Scientist: The target is a DUF2249 domain-containing protein from Pseudomonadota: MNNSHPHILLDVRGLEAPEPLERVLDALAVLPLGQRLCMLIDREPHPLYGILDNNHFQYQVATLPDHRYQILIWHKD

The starting nanobody, numbered sequentially like the target, is: QVKLEESGGGLVQAGGSLRLSCAASERTFSRSFMAWFRQAPGAEREFVAVIIMSDGIPYYADSVKGRFTISRDNAKVTVYLQMNNLKREDTAVYFCAVGRGGIVYLRPGSFDYWGQGTQVTVSS

Co-folded model of the target and the binder:
């Protein structure tokens, strides 16, 4: 609550698969409880969503112009 | 060596508005971001807002979302912080900072260059 803002900003636009997924997973591995990661990516990362669900993360997806995506991710608790 | 100069601070009544500016001495950095942090007396510096310089995408602390707007001047490495509906808890020294890279923790340690700060005081 005291820090209800993005704490990690990850811009993986322009990177080819599988690097965007690898980078977000590496960042999530060290994301503290109560903090939020914001990922910027230039394609919707469909494989990520199942991984997030299985590992007890919540997320919000926002579509930006020109097929760009902003995904805010945090621990489900 | 990048030098950052903040301006626009001052004394304002609650509910009022201020606009802060931060000018970098030279050079746009590829994949750089500029941020505002603030520090109240006796507190740690806290994140306020950040903008990705390449395309102007902003992010805000929840405490200022909807009231503050960060923006940039594409022609120069200059960012602005428009602060509306100011509250007493917004009283702090506001610092501009610059960082590089594709991943950043929105904490002071992730930023390479800092301004000297500008005081914002919100009275009741």

Colleague: All the structures and outcomes here are computed predictions, with no experimental test behind them.

Scientist: The first candidate carries Ile103→Thr and Tyr105→Gln in the binder's CDR3. The starting design has no reliable placement on the target, so neither old residue has known contacts. What happens?

Colleague: The modelled interface is essentially unchanged. These smaller, more polar side chains leave the placement unresolved, and the starting design remains the running best.

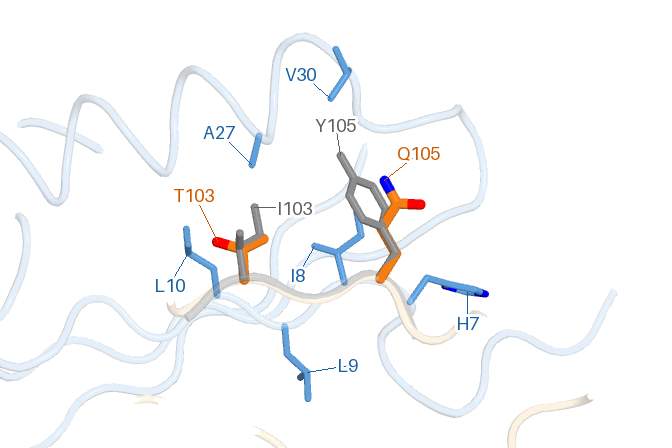
Ile103→Thr and Tyr105→Gln near target Ile8, Leu9 and Leu10, with old side chains in gray, new ones in orange and target residues in blue. The close-ups each come from a single predicted structure, whose polar contacts are dashed; the text goes by what most predictions agree on, which may be fewer bonds.

Scientist: What about Asp55→Asn in CDR2 with Tyr105→Phe, again at positions without known contacts?

Colleague: The modelled interface deteriorates. The binder gives up a charge and a hydroxyl, but still has no dependable pose, so contacts cannot explain the decline.

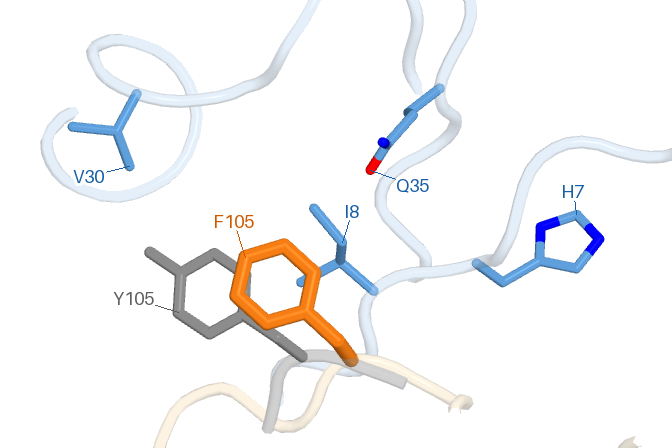
Tyr105→Phe with target His7, Ile8 and Val30.

Scientist: Suppose CDR2 takes Ser54→Gly and Asp55→Ser, where the old contacts are equally uncertain.

Colleague: That pair makes the modelled interface deteriorate, and the placement stays uncertain. Glycine may loosen the loop, or the lost charge may matter. Neither mutation is kept.

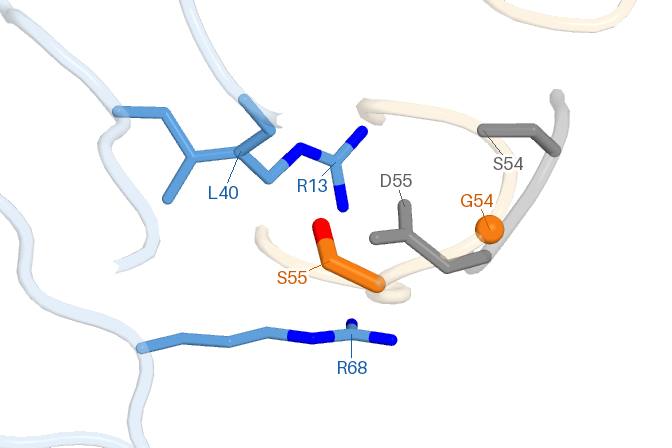
Ser54→Gly and Asp55→Ser with target Arg13, Leu40 and Arg68.

Scientist: Next come Gly102→Leu and Val104→Ile in CDR3, where neither old residue has an established partner.

Colleague: The modelled interface improves greatly, and a well-defined pose appears. Binder Leu102 forms a backbone-to-backbone hydrogen bond with target Asp11 and rests against target Leu15 and Arg23. Binder Ile104 pairs its backbone with target Leu9 and also lies against that residue. This suggests that CDR3 runs alongside a target strand, where replacing flexible glycine could steady the loop while burying more hydrophobic surface. Both mutations enter the running best.

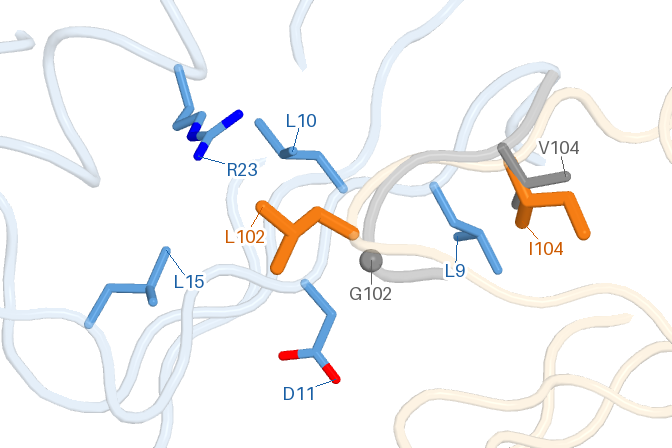
Gly102→Leu and Val104→Ile with target Leu9, Asp11, Leu15 and Arg23.

Scientist: From there, take Ile52→Tyr in CDR2 and Leu106→Gln in CDR3. Ile52 only grazes target Asp11, Arg13 and Leu40. Leu106 sits against target Pro6, His7 and Leu9, with a backbone hydrogen bond to His7.

Colleague: The modelled interface deteriorates sharply, and the binder loses its defined placement. Glutamine may be too polar for that largely hydrophobic patch, or tyrosine too bulky for position 52.

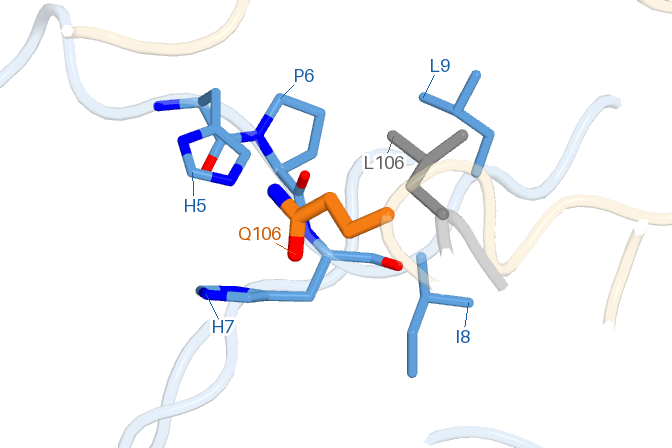
Leu106→Gln overlaid on the earlier pose, with target Pro6, His7 and Leu9.

Scientist: How about Val50→Trp with Ile52→Asp in CDR2? Val50 just brushes target Leu9, and Ile52 has those light contacts with Asp11, Arg13 and Leu40.

Colleague: There is a large deterioration in the modelled interface, with no dependable pose left. A light contact need not mean spare room, so tryptophan may crowd the site. Aspartate could also be unwelcome near the target's acidic Asp11 and nonpolar Leu40.

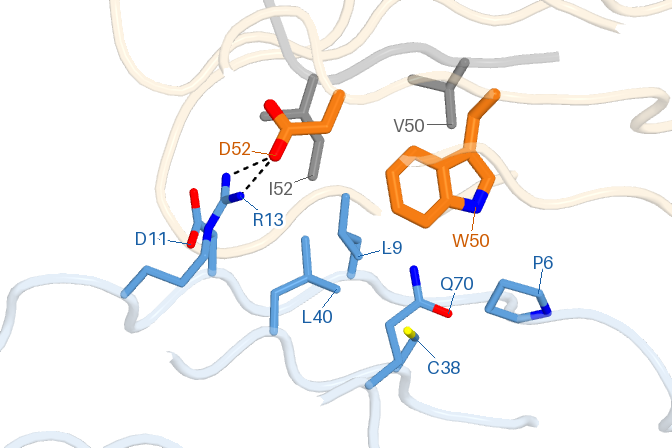
Val50→Trp and Ile52→Asp with target Leu9, Asp11, Arg13 and Leu40.

Scientist: Another candidate has Met53→Trp in CDR2 and Arg107→Ile in CDR3. Neither old residue touches the target consistently.

Colleague: Here the modelled interface improves, and both mutations join the running best. The new residues make no consistent contact either, and binder Lys65 loses a hydrogen bond to the backbone of target Asn3. The contacts don't explain the gain, though an effect on loop shape is possible.

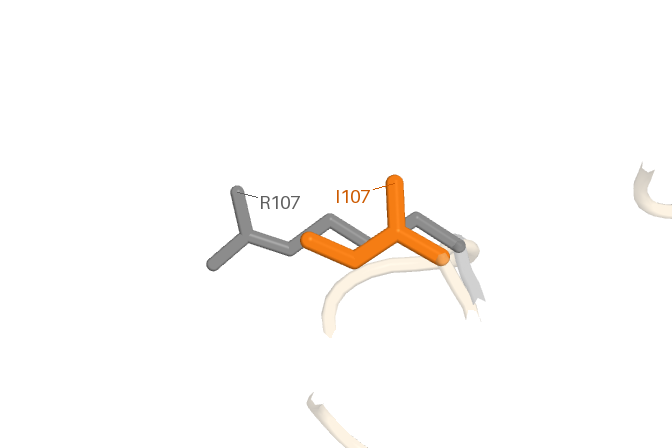
Arg107→Ile, with no target residue near enough to be drawn.

Scientist: Now Tyr59→Lys in CDR2 and Ile103→Trp. Tyr59 lies against target Pro6, Leu9, Cys38 and Gln70 and hydrogen-bonds to Gln70, while Ile103 meets target Ile8 and Leu10.

Colleague: The modelled interface deteriorates badly, and the pose becomes uncertain. Lysine replaces a broad ring with a flexible, charged chain on a mostly nonpolar surface, and tryptophan may overfill isoleucine's place. Either could be responsible.

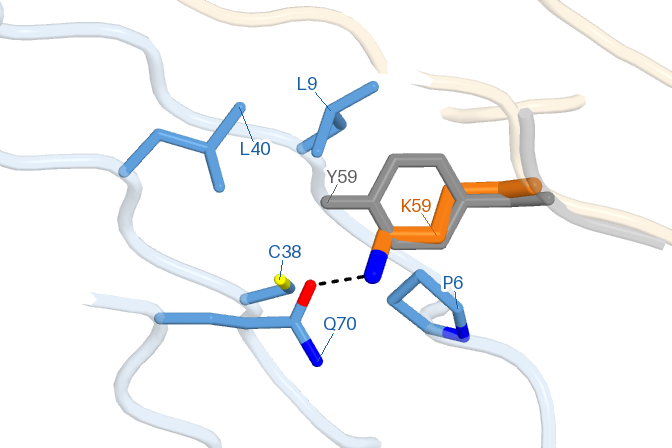
Tyr59→Lys with target Pro6, Leu9, Cys38 and Gln70.

Scientist: What follows from Ile104→Pro with Tyr105→Phe? Ile104 has its packing and backbone bond with target Leu9, and Tyr105 leans on target Ile8.

Colleague: A steep deterioration of the modelled interface, leaving no reliable placement. Proline has no backbone NH to donate and fits poorly within a strand, so it is the likelier cause, although the lost tyrosine hydroxyl could contribute.

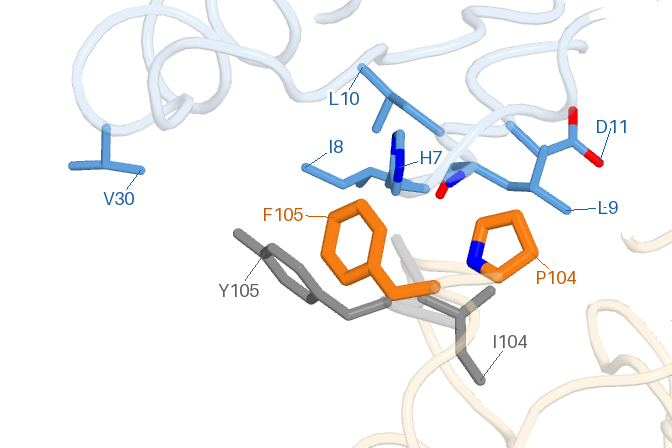
Ile104→Pro and Tyr105→Phe overlaid on the earlier pose, with target Ile8, Leu9 and Leu10.

Scientist: Consider Leu102→Thr and Leu106→Asn. Leu102 contacts target Leu15 and Arg23, and Leu106 target Pro6, His7 and Leu9. Their backbones bond to Asp11 and His7, respectively.

Colleague: The modelled interface deteriorates severely, and the binder no longer settles into a clear pose. Both replacements could still make backbone bonds in principle, which suggests that the pairing also needs hydrophobic support from at least one of these leucines.

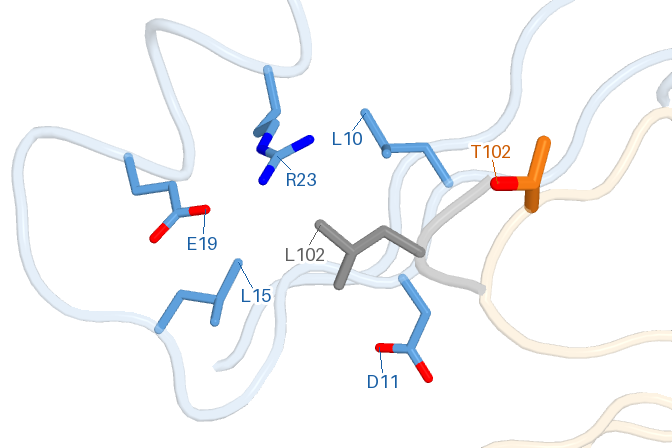
Leu102→Thr overlaid on the earlier pose, with target Asp11, Leu15 and Arg23.

Scientist: And Arg31→Lys in CDR1 with Asp55→Lys? Arg31 hydrogen-bonds to the backbone of target Asp11 and Arg13, and Asp55 forms salt bridges with target Arg13 and Arg68.

Colleague: This candidate's modelled interface deteriorates drastically, losing its defined pose. Lysine at 55 would face target arginines with a like charge, a plausible source of repulsion. At 31 it keeps the charge but lacks arginine's broad array of hydrogen-bond donors.

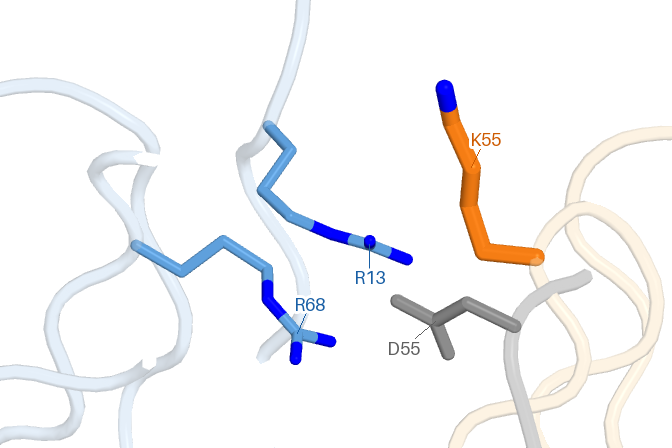
Asp55→Lys with target Arg13 and Arg68.

Scientist: Then there is Phe33→Pro in CDR1 with Tyr59→Trp. Phe33 touches target Leu9, and Tyr59 covers Pro6, Leu9, Cys38 and Gln70, hydrogen-bonding to the last.

Colleague: The modelled interface deteriorates substantially. Pro33 still reaches Leu9, but Trp59 now meets target His5, Pro6 and Leu72, without the Gln70 bond. Binder Trp53 gains contact with target Arg13 and Leu40. Binder Arg31 trades its earlier bonds for one from its own backbone to Arg13, and Asp55 loses its salt bridge to Arg13. The binder seems to shift, with the new contacts failing to compensate.

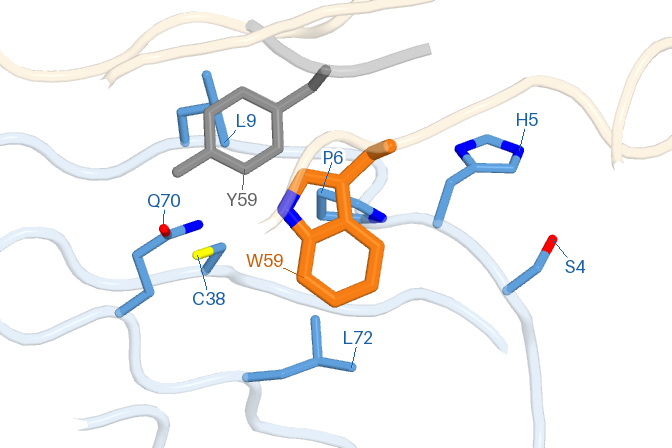
Tyr59→Trp with target His5, Pro6, Gln70 and Leu72.

Scientist: What of Arg31→Tyr and Ile103→Val? Arg31 bonds to the target backbone at Asp11 and Arg13, and Ile103 spans target Ile8 and Leu10.

Colleague: Together they make the modelled interface deteriorate greatly. Tyr31 finds no lasting contact, and the shorter Val103 keeps Leu10 but misses Ile8. Both a polar anchor and some hydrophobic coverage are lost, and either may matter.

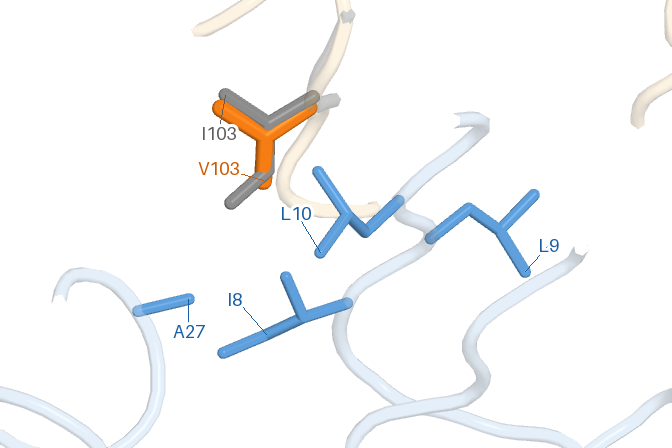
Ile103→Val with target Ile8 and Leu10.

Scientist: Take Leu102→Met and Tyr105→Ile. Leu102 has its backbone bond to target Asp11 and contacts with Leu15 and Arg23, while Tyr105 rests on target Ile8.

Colleague: Deterioration of the modelled interface is pronounced. Met102 retains leucine's contacts and adds target Leu10, but Ile105 touches His7 instead of Ile8. Binder Asp62 also loses its hydrogen bond to the backbone of target His5. Losing the ring at 105 may be costly, as may methionine's flexibility.

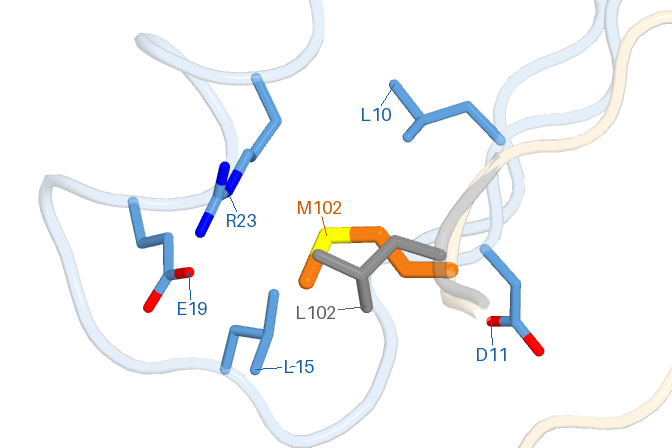
Leu102→Met with target Leu10, Asp11, Leu15 and Arg23.

Scientist: How does Asp55→Gly with Ile104→Val fare? Asp55 pairs with target Arg13 and Arg68, and Ile104 has packing and a backbone bond with target Leu9.

Colleague: The modelled interface deteriorates. Gly55 offers only a backbone hydrogen bond to Arg68, and Val104 keeps just the backbone bond to Leu9. Binder Ile52, Ser54 and Ile57 gain contacts with target Gln70, Arg13 and Leu64, respectively. However, binder Tyr59 loses its packing against Leu9 and Gln70, and Asp62 its bond to His5. Without the salt bridges, CDR2 may settle less favorably.

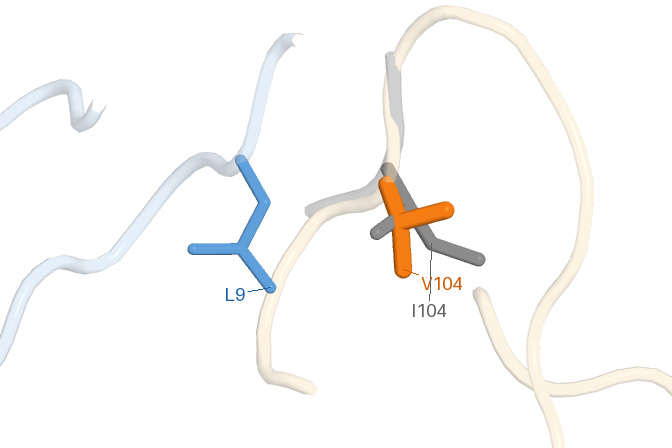
Ile104→Val with target Leu9.

Scientist: What if Ile104→Val, at that same contact with target Leu9, comes with Gly99→Lys in CDR3? Gly99 has no regular partner on the target.

Colleague: The modelled interface improves, making this the running best. Val104 keeps both the backbone bond and the packing with Leu9, while Lys99 makes no persistent contact. Binder Asp62 loses its His5 bond and Leu106 its Leu9 contact, so contacts don't account for the gain. Since valine is tolerated here, Asp55→Gly looks the likelier cause of the previous decline.

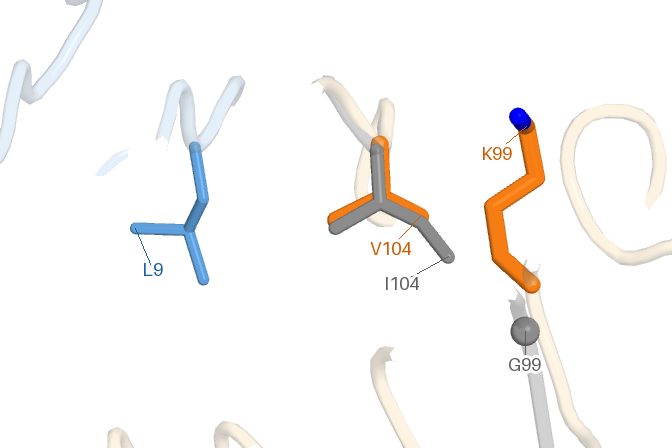
Gly99→Lys and Ile104→Val with target Leu9.

Scientist: On that background, try Asp55→Leu and Leu102→Val. Asp55 bridges to target Arg13 and Arg68, and Leu102 bonds to Asp11 while contacting Leu15 and Arg23.

Colleague: The modelled interface deteriorates heavily. Leu55 lies against Arg13 but cannot form salt bridges. Val102 keeps the backbone bond and Arg23, yet falls short of Leu15. A new contact between binder Tyr105 and target Val30 apparently cannot offset the lost charge and reach.

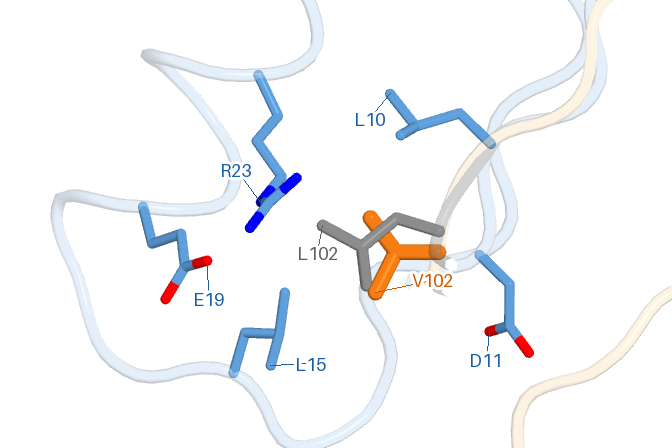
Leu102→Val with target Asp11, Leu15 and Arg23.

Scientist: And Val104→Ile with Tyr105→Trp? Val104 touches and backbone-bonds to target Leu9, and Tyr105 sits against target Ile8.

Colleague: With these, the modelled interface deteriorates. Both positions keep their partners, and binder Leu106 regains Leu9, so the contacts offer no explanation. Isoleucine at 104 has been accommodated before, which tentatively points to the bulkier tryptophan.

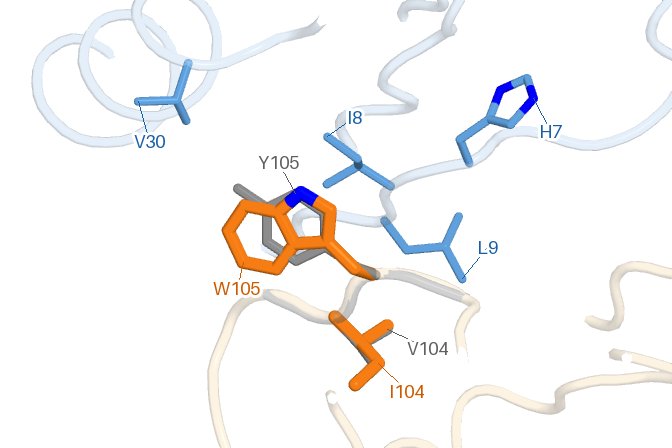
Val104→Ile and Tyr105→Trp with target Ile8 and Leu9.

Scientist: Which design comes out best overall?

Colleague: The candidate that introduced Lys99, whose modelled interface is well defined and greatly improved over the start. It carries Met53→Trp, Gly99→Lys, Gly102→Leu and Arg107→Ile, with position 104 back at valine.

Its sequence is: QVKLEESGGGLVQAGGSLRLSCAASERTFSRSFMAWFRQAPGAEREFVAVIIWSDGIPYYADSVKGRFTISRDNAKVTVYLQMNNLKREDTAVYFCAVKRGLIVYLIPGSFDYWGQGTQVTVSS

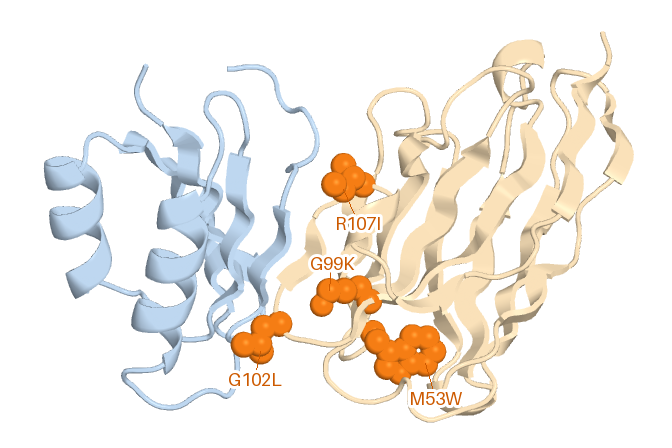
The final complex, with the target in pale blue, the binder in pale orange and side chains that differ from the start as orange spheres.

Scientist: So what does this target want from a binder?

Colleague: The predictions favor a strand-like CDR3 in which binder residues 102, 104 and 106 pair their backbones with target Asp11, Leu9 and His7. The preferred side chains are largely hydrophobic: leucine at 102 reaching target Leu15 and Arg23, isoleucine at 103 across Ile8 and Leu10, valine or isoleucine at 104, tyrosine at 105 against Ile8, and leucine at 106.

Around that stretch, they favor binder Arg31 bonding to the target backbone, acidic Asp55 facing target Arg13 and Arg68, and Tyr59 covering a nonpolar patch while bonding to Gln70. Binder Phe33 adds packing against target Leu9, and Ile52 and Ile57 against Leu40, while framework Phe47 and Asp62 meet target His5 and Ser4.

They disfavor proline in the paired stretch, shorter or polar replacements for its leucines, loss of the negative charge at 55, and extra bulk at 50, 52, 59, 103 or 105. Because every candidate changed two residues at once, each single-position preference remains an inference.